A minibinder against an AbiEi antitoxin C-terminal domain-containing protein

The target, from Microbacteriaceae and possibly one domain of the full protein: MPRLLPTVLGPAFLPLAELCAACRDGDLIRLDDVFILVDEPDRADLRASALRTALPDVRAAEHLVAIGWTAAWIHGALDSAPWQHEMCVRADERASVRLAPRFVQRELRLRDYDEVLIAGLRVTTPRRTLHDLTRRSAHSPGFSSAEQRLARLVTGIVSPR

The starting binder, 93 residues long: SDIDKLLKVLSENWPKIKKEIKEFTGLEVEEFEIEVEAEGKTLLIDLDSKNGLADVVISLTIKDNKIQLVIKMLKFDENGVLLKAIAIVEDVN

Predicted complex (target, then binder):
Amino acid sequence: MPRLLPTVLGPAFLPLAELCAACRDGDLIRLDDVFILVDEPDRADLRASALRTALPDVRAAEHLVAIGWTAAWIHGALDSAPWQHEMCVRADERASVRLAPRFVQRELRLRDYDEVLIAGLRVTTPRRTLHDLTRRSAHSPGFSSAEQRLARLVTGIVSPR
Amino acid sequence: SDIDKLLKVLSENWPKIKKEIKEFTGLEVEEFEIEVEAEGKTLLIDLDSKNGLADVVISLTIKDNKIQLVIKMLKFDENGVLLKAIAIVEDVN
Repeated sequence: MPRLLPTVLGPAFLPLAELCAACRDGDLIRLDDVFILVDEPDRADLRASALRTALPDVRAAEHLVAIGWTAAWIHGALDSAPWQHEMCVRADERASVRLAPRFVQRELRLRDYDEVLIAGLRVTTPRRTLHDLTRRSAHSPGFSSAEQRLARLVTGIVSPR
Repeated sequence: SDIDKLLKVLSENWPKIKKEIKEFTGLEVEEFEIEVEAEGKTLLIDLDSKNGLADVVISLTIKDNKIQLVIKMLKFDENGVLLKAIAIVEDVN
């Protein structure tokens, strides 16, 4: 069990002021009278939403795709967000986006079936993310915890390739 | 060059690699789309099965005047559930 707290929190768990402060820090998202943990592994939509608000508010940012460790985090394969978020722009889209230092832009060839849209953010599918991480650790003799957790998420989602 | 050495070792070990892939995945290498990439002292071979039921990643890396072969394989069922995974590690020179 990665966490003992429920996915949805209310004032019965923490004072309202503490819940609001956690929202301002990006740890929770408020929906009406309830608060939802951003780091909850089962809430890819919350993680994607939080990341999307950190991206520049320009049209060119619509070409960014979350990949690698960032995609793994969004899908719940990591408990905590990576130090730097990994993004790419598809080669055929030819967009130029200036990103803050917490972001790194990688080159990755992607097809339409390698992406899913989560809360308005383009993200590599769990299957493609698993493959990308396995490729990155090709020299390592084993599978990481993230790769194993991604493998569990690849149930009934595998697209034909 | 380092890349030439890695390619030679790949060629020498290819029959064994094909056997490992067949035994684990049930597929012949012709059933995969293959991409090869070289960077520094590593040769990486990425195999995606055309039927979508297996992923294979192979690396040959020069470490301490030896070459290490790593083969990682993932096998899926038709519903996309991961059935099994293996990593094989071998010093090949």

The binder lays a β-sheet across helices and loops of the target. On one side, target R127, H131 and R135 meet the binder's acidic E37, D46, D48 and D55. In the middle, binder K72 hydrogen-bonds to the backbone of target S137, S140 and G142. On the other side, binder L74, F76 and L82 cover a nonpolar patch formed by target L130, F143, A151 and V154. These structures, and every gain, loss or tie that follows, are computed rather than measured.

We begin with V70→H + L82→H. Binder V70 grazes the target loop at A138, H139 and S140, while L82 rests on target A151. With these mutations, the binder likely falls far below the starting design, our first incumbent. No reliable complex emerges, so there are no new contacts to inspect. Polar imidazoles may be poor replacements for aliphatic side chains here, but either mutation could be responsible.

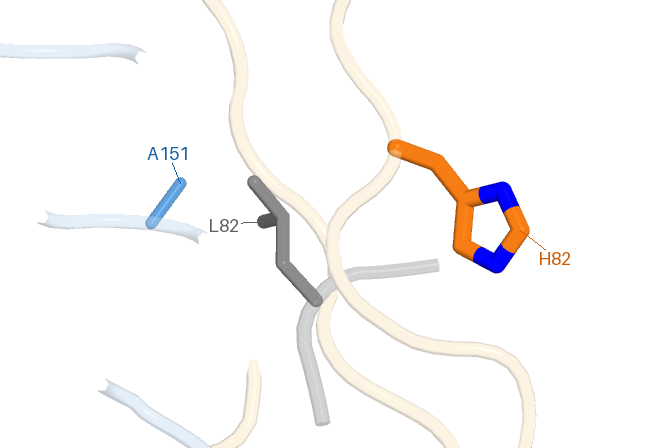
L82→H near target A151, with the variant laid onto the earlier pose, the old side chain in gray, the new one in orange and the target residue in blue. Here and below, any dashes link polar atoms that lie close in one sampled model; the text counts only contacts that most of the models share.

Next comes S49→W + V57→T. Binder S49 has no lasting contact, whereas V57 sits against target T134, R135 and A138. If the binder takes both mutations, its complex is predicted to form much less readily, and its placement becomes uncertain. Threonine keeps valine's shape but may bury a hydroxyl without a partner. The bulky tryptophan could also be at fault.

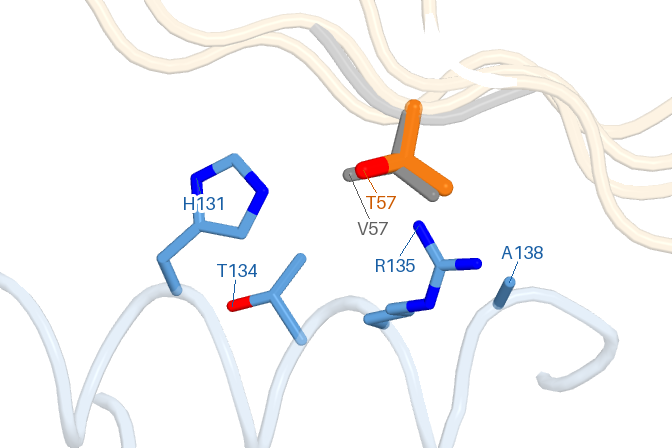
V57→T, superimposed on the earlier pose, with target H131, T134, R135 and A138.

In K50→A + G80→A, the binder's loop lysine has no regular partner on the target, and its glycine only brushes target V154. The pair sharply reduces predicted binding and leaves no dependable pose. Such sparse contacts do not explain the loss. The starting design remains the incumbent.

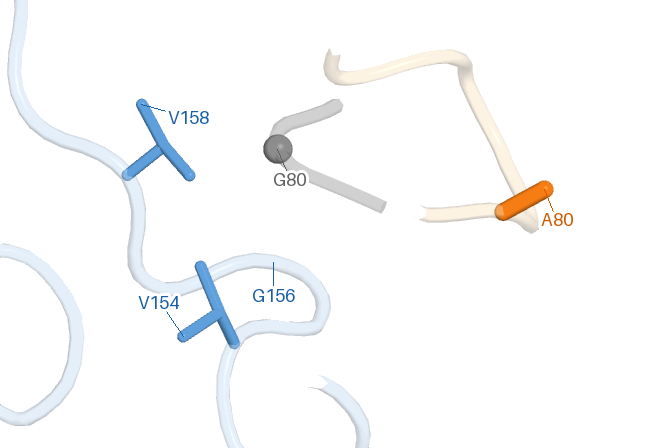
G80→A, placed on the earlier pose, beside target V154, G156 and V158.

The fourth step is D55→W + A87→E. Binder D55 forms a salt bridge with target R127 and a hydrogen bond with H131, while A87 lightly touches target P141, G142 and F143. When you put these in, predicted affinity rises, and the variant becomes the incumbent. W55 lies against target R127, L130 and H131. E87 meets target P141 and hydrogen-bonds to the G142 backbone, although binder A85 comes off target F143. A broad aromatic surface may repay the lost salt bridge, or the new grip on the loop may supply the gain.

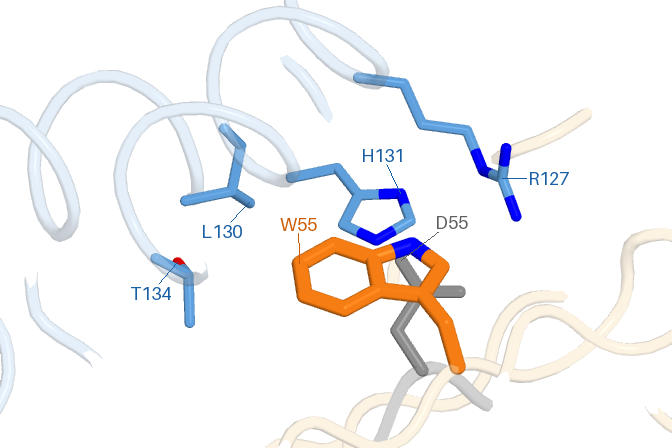
D55→W among target R127, L130, H131 and T134.

On that background comes G52→P + E87→K. The backbone of binder G52 hydrogen-bonds to target R127, and E87 holds the loop as just described. The computed direction for binding is steeply downward. P52 loses the bond to R127, while K87 lies on target P141 and G142 and bonds to the P141 backbone instead. Proline lacks an amide hydrogen and restricts the backbone, so it may distort the binder's loop, though the charge reversal could contribute.

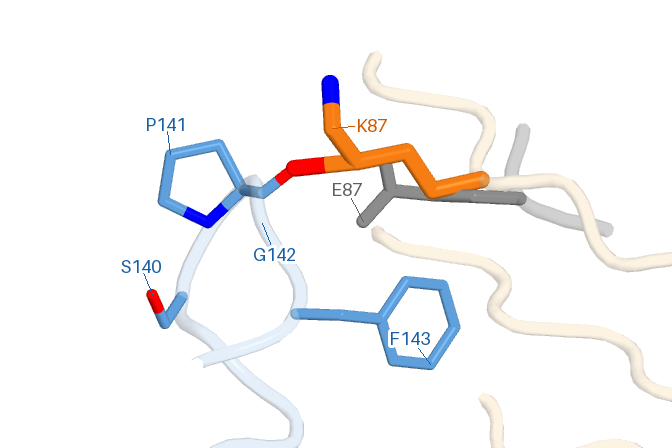
E87→K beside target S140, P141, G142 and F143.

Q68→I + V70→M changes the binder's fourth strand, where Q68 skims target H139 and P141, and V70 now leans on P141. This set is predicted to underperform the incumbent badly. I68 makes no stable contact, while M70 spreads over target H139, S140 and P141. Elsewhere, binder E33 gains a salt bridge to target R111 and W55 reaches target R135, but binder E35 loses a salt bridge to R135, and L44 and D48 lose packing. Perhaps the longer methionine changes how the sheet sits.

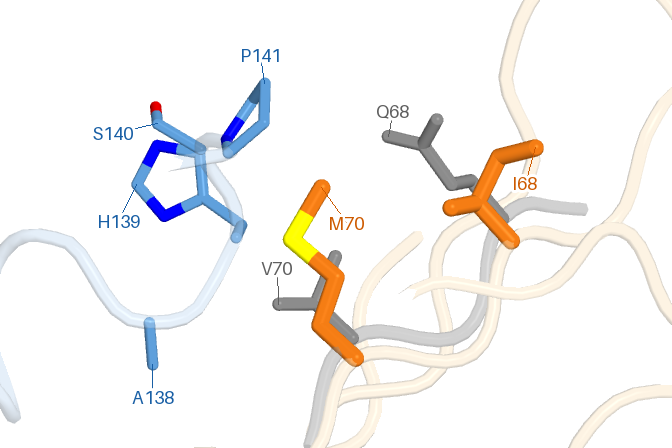
V70→M and Q68→I with target A138, H139, S140 and P141.

The seventh step is E37→D + Q68→D. Binder E37 is salt-bridged to target R135, and Q68 sits at the fringe of target H139 and P141. With both aspartates, the binder likely places well below the incumbent. D68 gains a hydrogen bond to H139, but D37 touches R135 without the salt bridge, and binder L44, D48 and V70 lose packing. Aspartate may simply be too short at position 37, despite its matching charge.

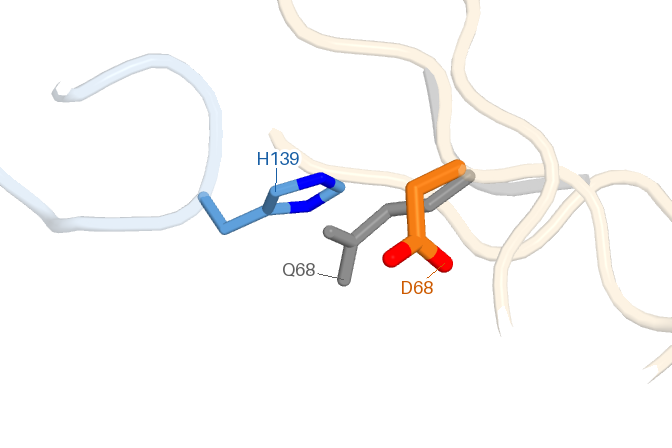
Q68→D at target H139, with the old binder laid onto the new pose.

Then we have S59→N + G80→K. Binder S59 rests on target A138 and hydrogen-bonds to its backbone, while G80 just reaches target R127 and V154. The complex is expected to form more readily, and both mutations are kept. N59 gives up the hydrogen bond but lies against both A138 and H139, and K80 merely grazes target T155. The binder also shifts: its K72 gains contact with target A138 and a salt bridge to E147, and its V81 meets target A151, while its E35, L44 and D48 lose contacts. The benefit may come from this reseating as much as from either side chain.

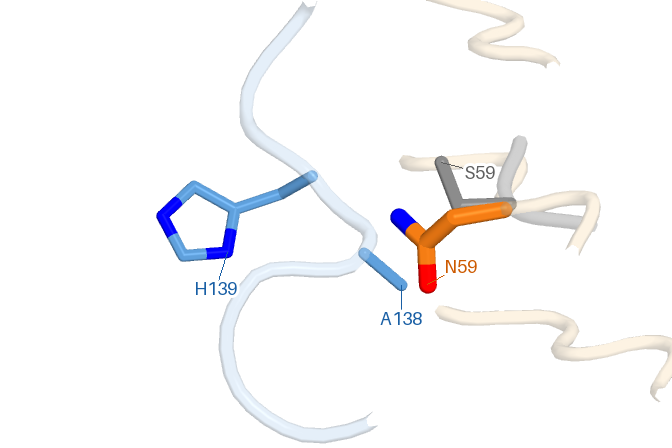
S59→N next to target A138 and H139.

D46→E + A85→S follows. Binder D46 hydrogen-bonds to target H131 and pairs with R135, and A85 now sits on target P141 and F143. In this binder, the pair boosts modelled binding and is carried forward. E46 preserves both polar interactions, while S85 packs against target G142 and F143 and hydrogen-bonds to the G142 backbone. Binder K72 trades its salt bridge with target E147 for a bond to the S140 backbone, and binder F76 leaves target V154. A small hydroxyl plausibly suits the loop's exposed backbone, though glutamate's reach may also help.

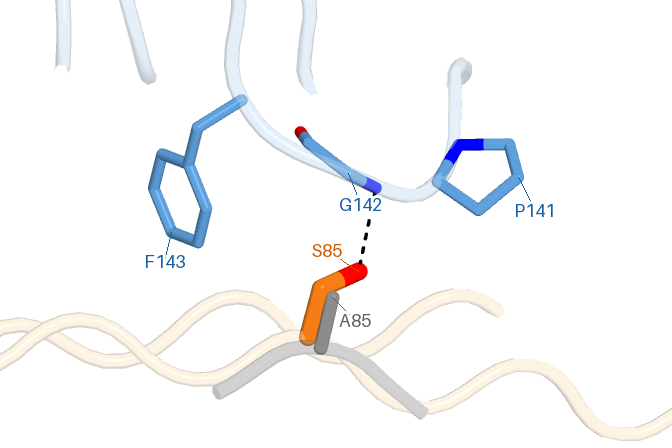
A85→S against target P141, G142 and F143.

The tenth step is E37→M + L53→R. Binder E37 still pairs with target R135, and L53, in a binder loop, has no persistent contact. When you make these changes, computed affinity falls steeply and no convincing pose remains. Methionine cannot form the salt bridge, and an added arginine may be unwelcome near target R127. Both replacements of E37 accompany large losses, which suggests that it matters, although neither is made alone.

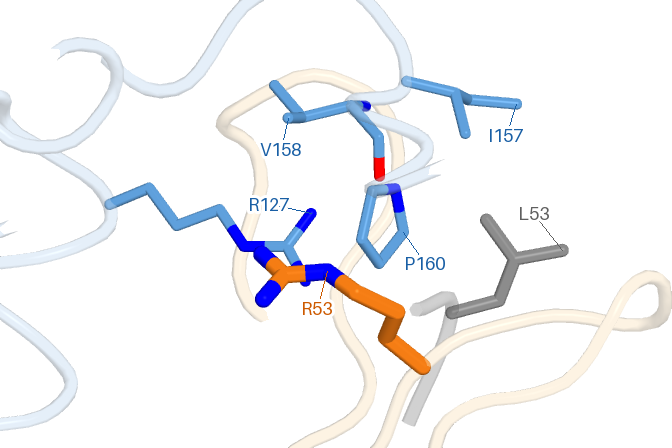
L53→R, overlaid on the earlier pose, with target R127, I157, V158 and P160.

In L83→E + K84→F, binder L83 starts out nestled against target F143, Q148 and A151, while K84 hardly reaches F143. Predicted binding moves sharply downward. The pose changes, E83 retains only F143, and F84 engages it no more than lysine does. Binder S85 also loses its packing on target G142 and F143. A likely cost is putting a carboxylate on a largely nonpolar patch.

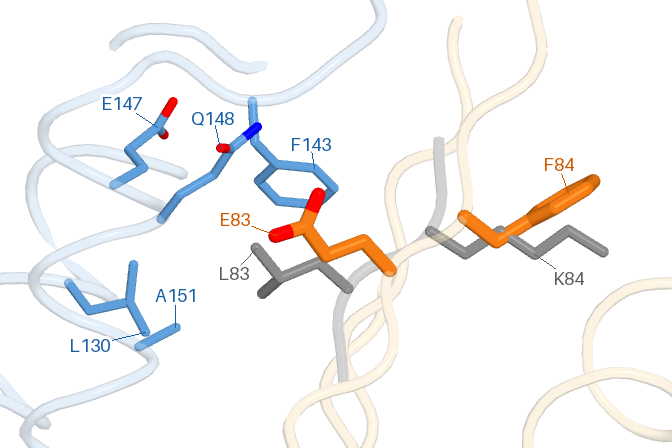
L83→E and K84→F with target L130, F143, E147, Q148 and A151.

Next is D77→F + K80→Q. Binder D77 has no settled contact, and K80 now brushes target V154. This set roughly matches the incumbent in predicted binding and is not kept. F77 finds no partner, Q80 only skims target A151 and V154, and binder E78 gains a backbone hydrogen bond with target G156. Both mutated side chains seem too peripheral to matter much.

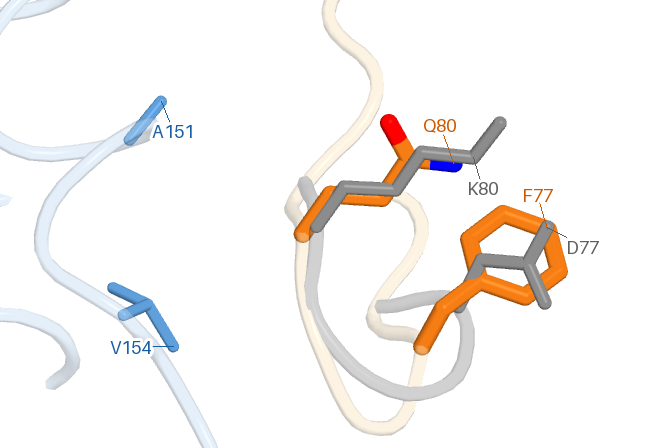
K80→Q and D77→F, shown with target A151 and V154.

Nearby lies E78→G + V81→I. Binder E78 is in glancing contact with target G156, and V81 rests on target A151 and V154. The variant likely stands alongside the incumbent, which stays. G78 makes no lasting contact, and I81 extends to target L130, while binder F76 comes away from target R127. The gain and loss in packing may cancel.

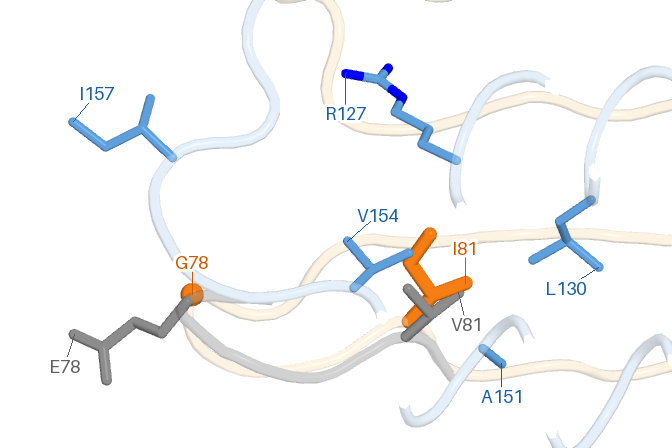
V81→I and E78→G with target R127, L130, A151, V154 and I157.

Q68→F + L83→M returns to binder Q68, at the edge of target H139 and P141, and to L83, on target F143, Q148 and A151. The complex is predicted to form about as readily, so the incumbent is unchanged. F68 does not engage the target, while M83 keeps F143 and A151 and exchanges Q148 for E147. Set beside the glutamate variant, this suggests that position 83 needs hydrophobic character more than an exact shape. The tolerance of F68 also hints that V70→M and E37→D drove the earlier losses involving Q68.

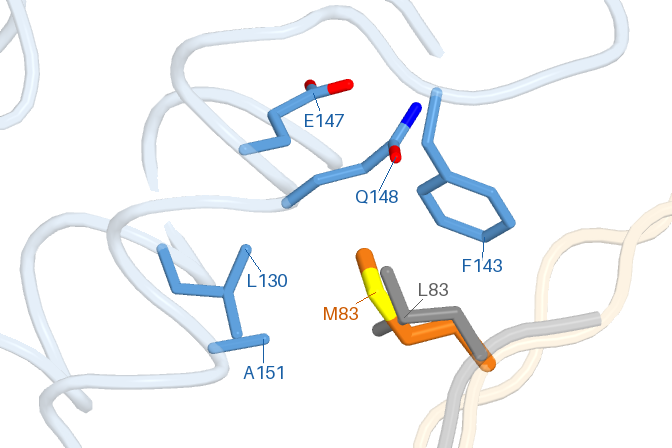
L83→M among target L130, F143, E147, Q148 and A151.

Now take W55→Y + K72→Y. In the incumbent, binder W55 lies along target H131, T134 and R135 and hydrogen-bonds to H131. Binder K72 runs past target T134, A138 and F143, bonding to the S137 side chain and the backbone of S137, S140 and G142. The two tyrosines greatly reduce predicted binding, and the binder can no longer be placed reliably. A rigid phenol probably cannot replace an ammonium group surrounded by backbone oxygens, although the smaller ring at 55 may cost something too.

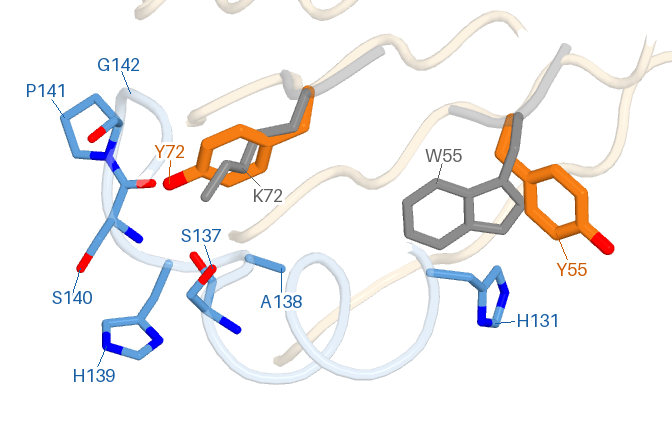
K72→Y and W55→Y, set on the earlier pose, with target H131 and S137 through G142.

The best design overall carries D46→E + D55→W + S59→N + G80→K + A85→S + A87→E and is predicted to bind far better than the start. Its sequence is: SDIDKLLKVLSENWPKIKKEIKEFTGLEVEEFEIEVEAEGKTLLIELDSKNGLAWVVINLTIKDNKIQLVIKMLKFDENKVLLKSIEIVEDVN

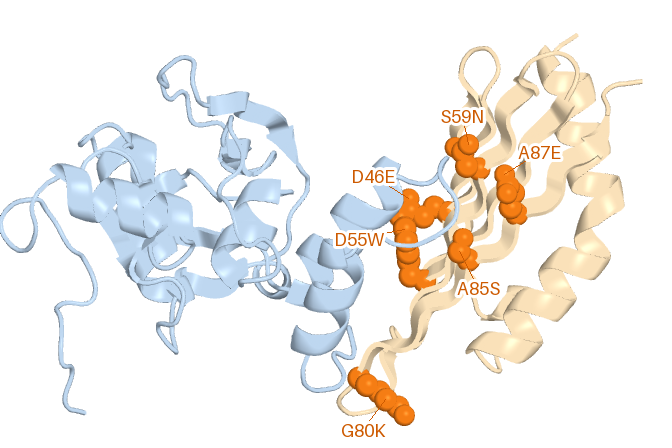
The whole final complex, with the target pale blue, the binder pale orange and the side chains that differ from the start as orange spheres.

Because the mutations come in pairs, preferences at single positions remain inferences. Along the target's R127 to R135 helix, the predictions favor binder glutamates at 37 and 46 to reach R135, tryptophan at 55 to cover H131, and glycine at 52 for the backbone bond to R127. At the target's A138 to F143 loop, they favor binder K72 and S85 to hydrogen-bond with the backbone, with V57, N59, V70 and E87 packed around them. The nonpolar patch of target L130, F143, A151 and V154 suits hydrophobic binder residues at 74, 81 and 83, with room for isoleucine at 81 or methionine at 83. The predictions argue against shortening or neutralizing binder E37, putting proline at 52, replacing K72 with an aromatic, enlarging V70, or introducing polar groups at 57, 82 and 83.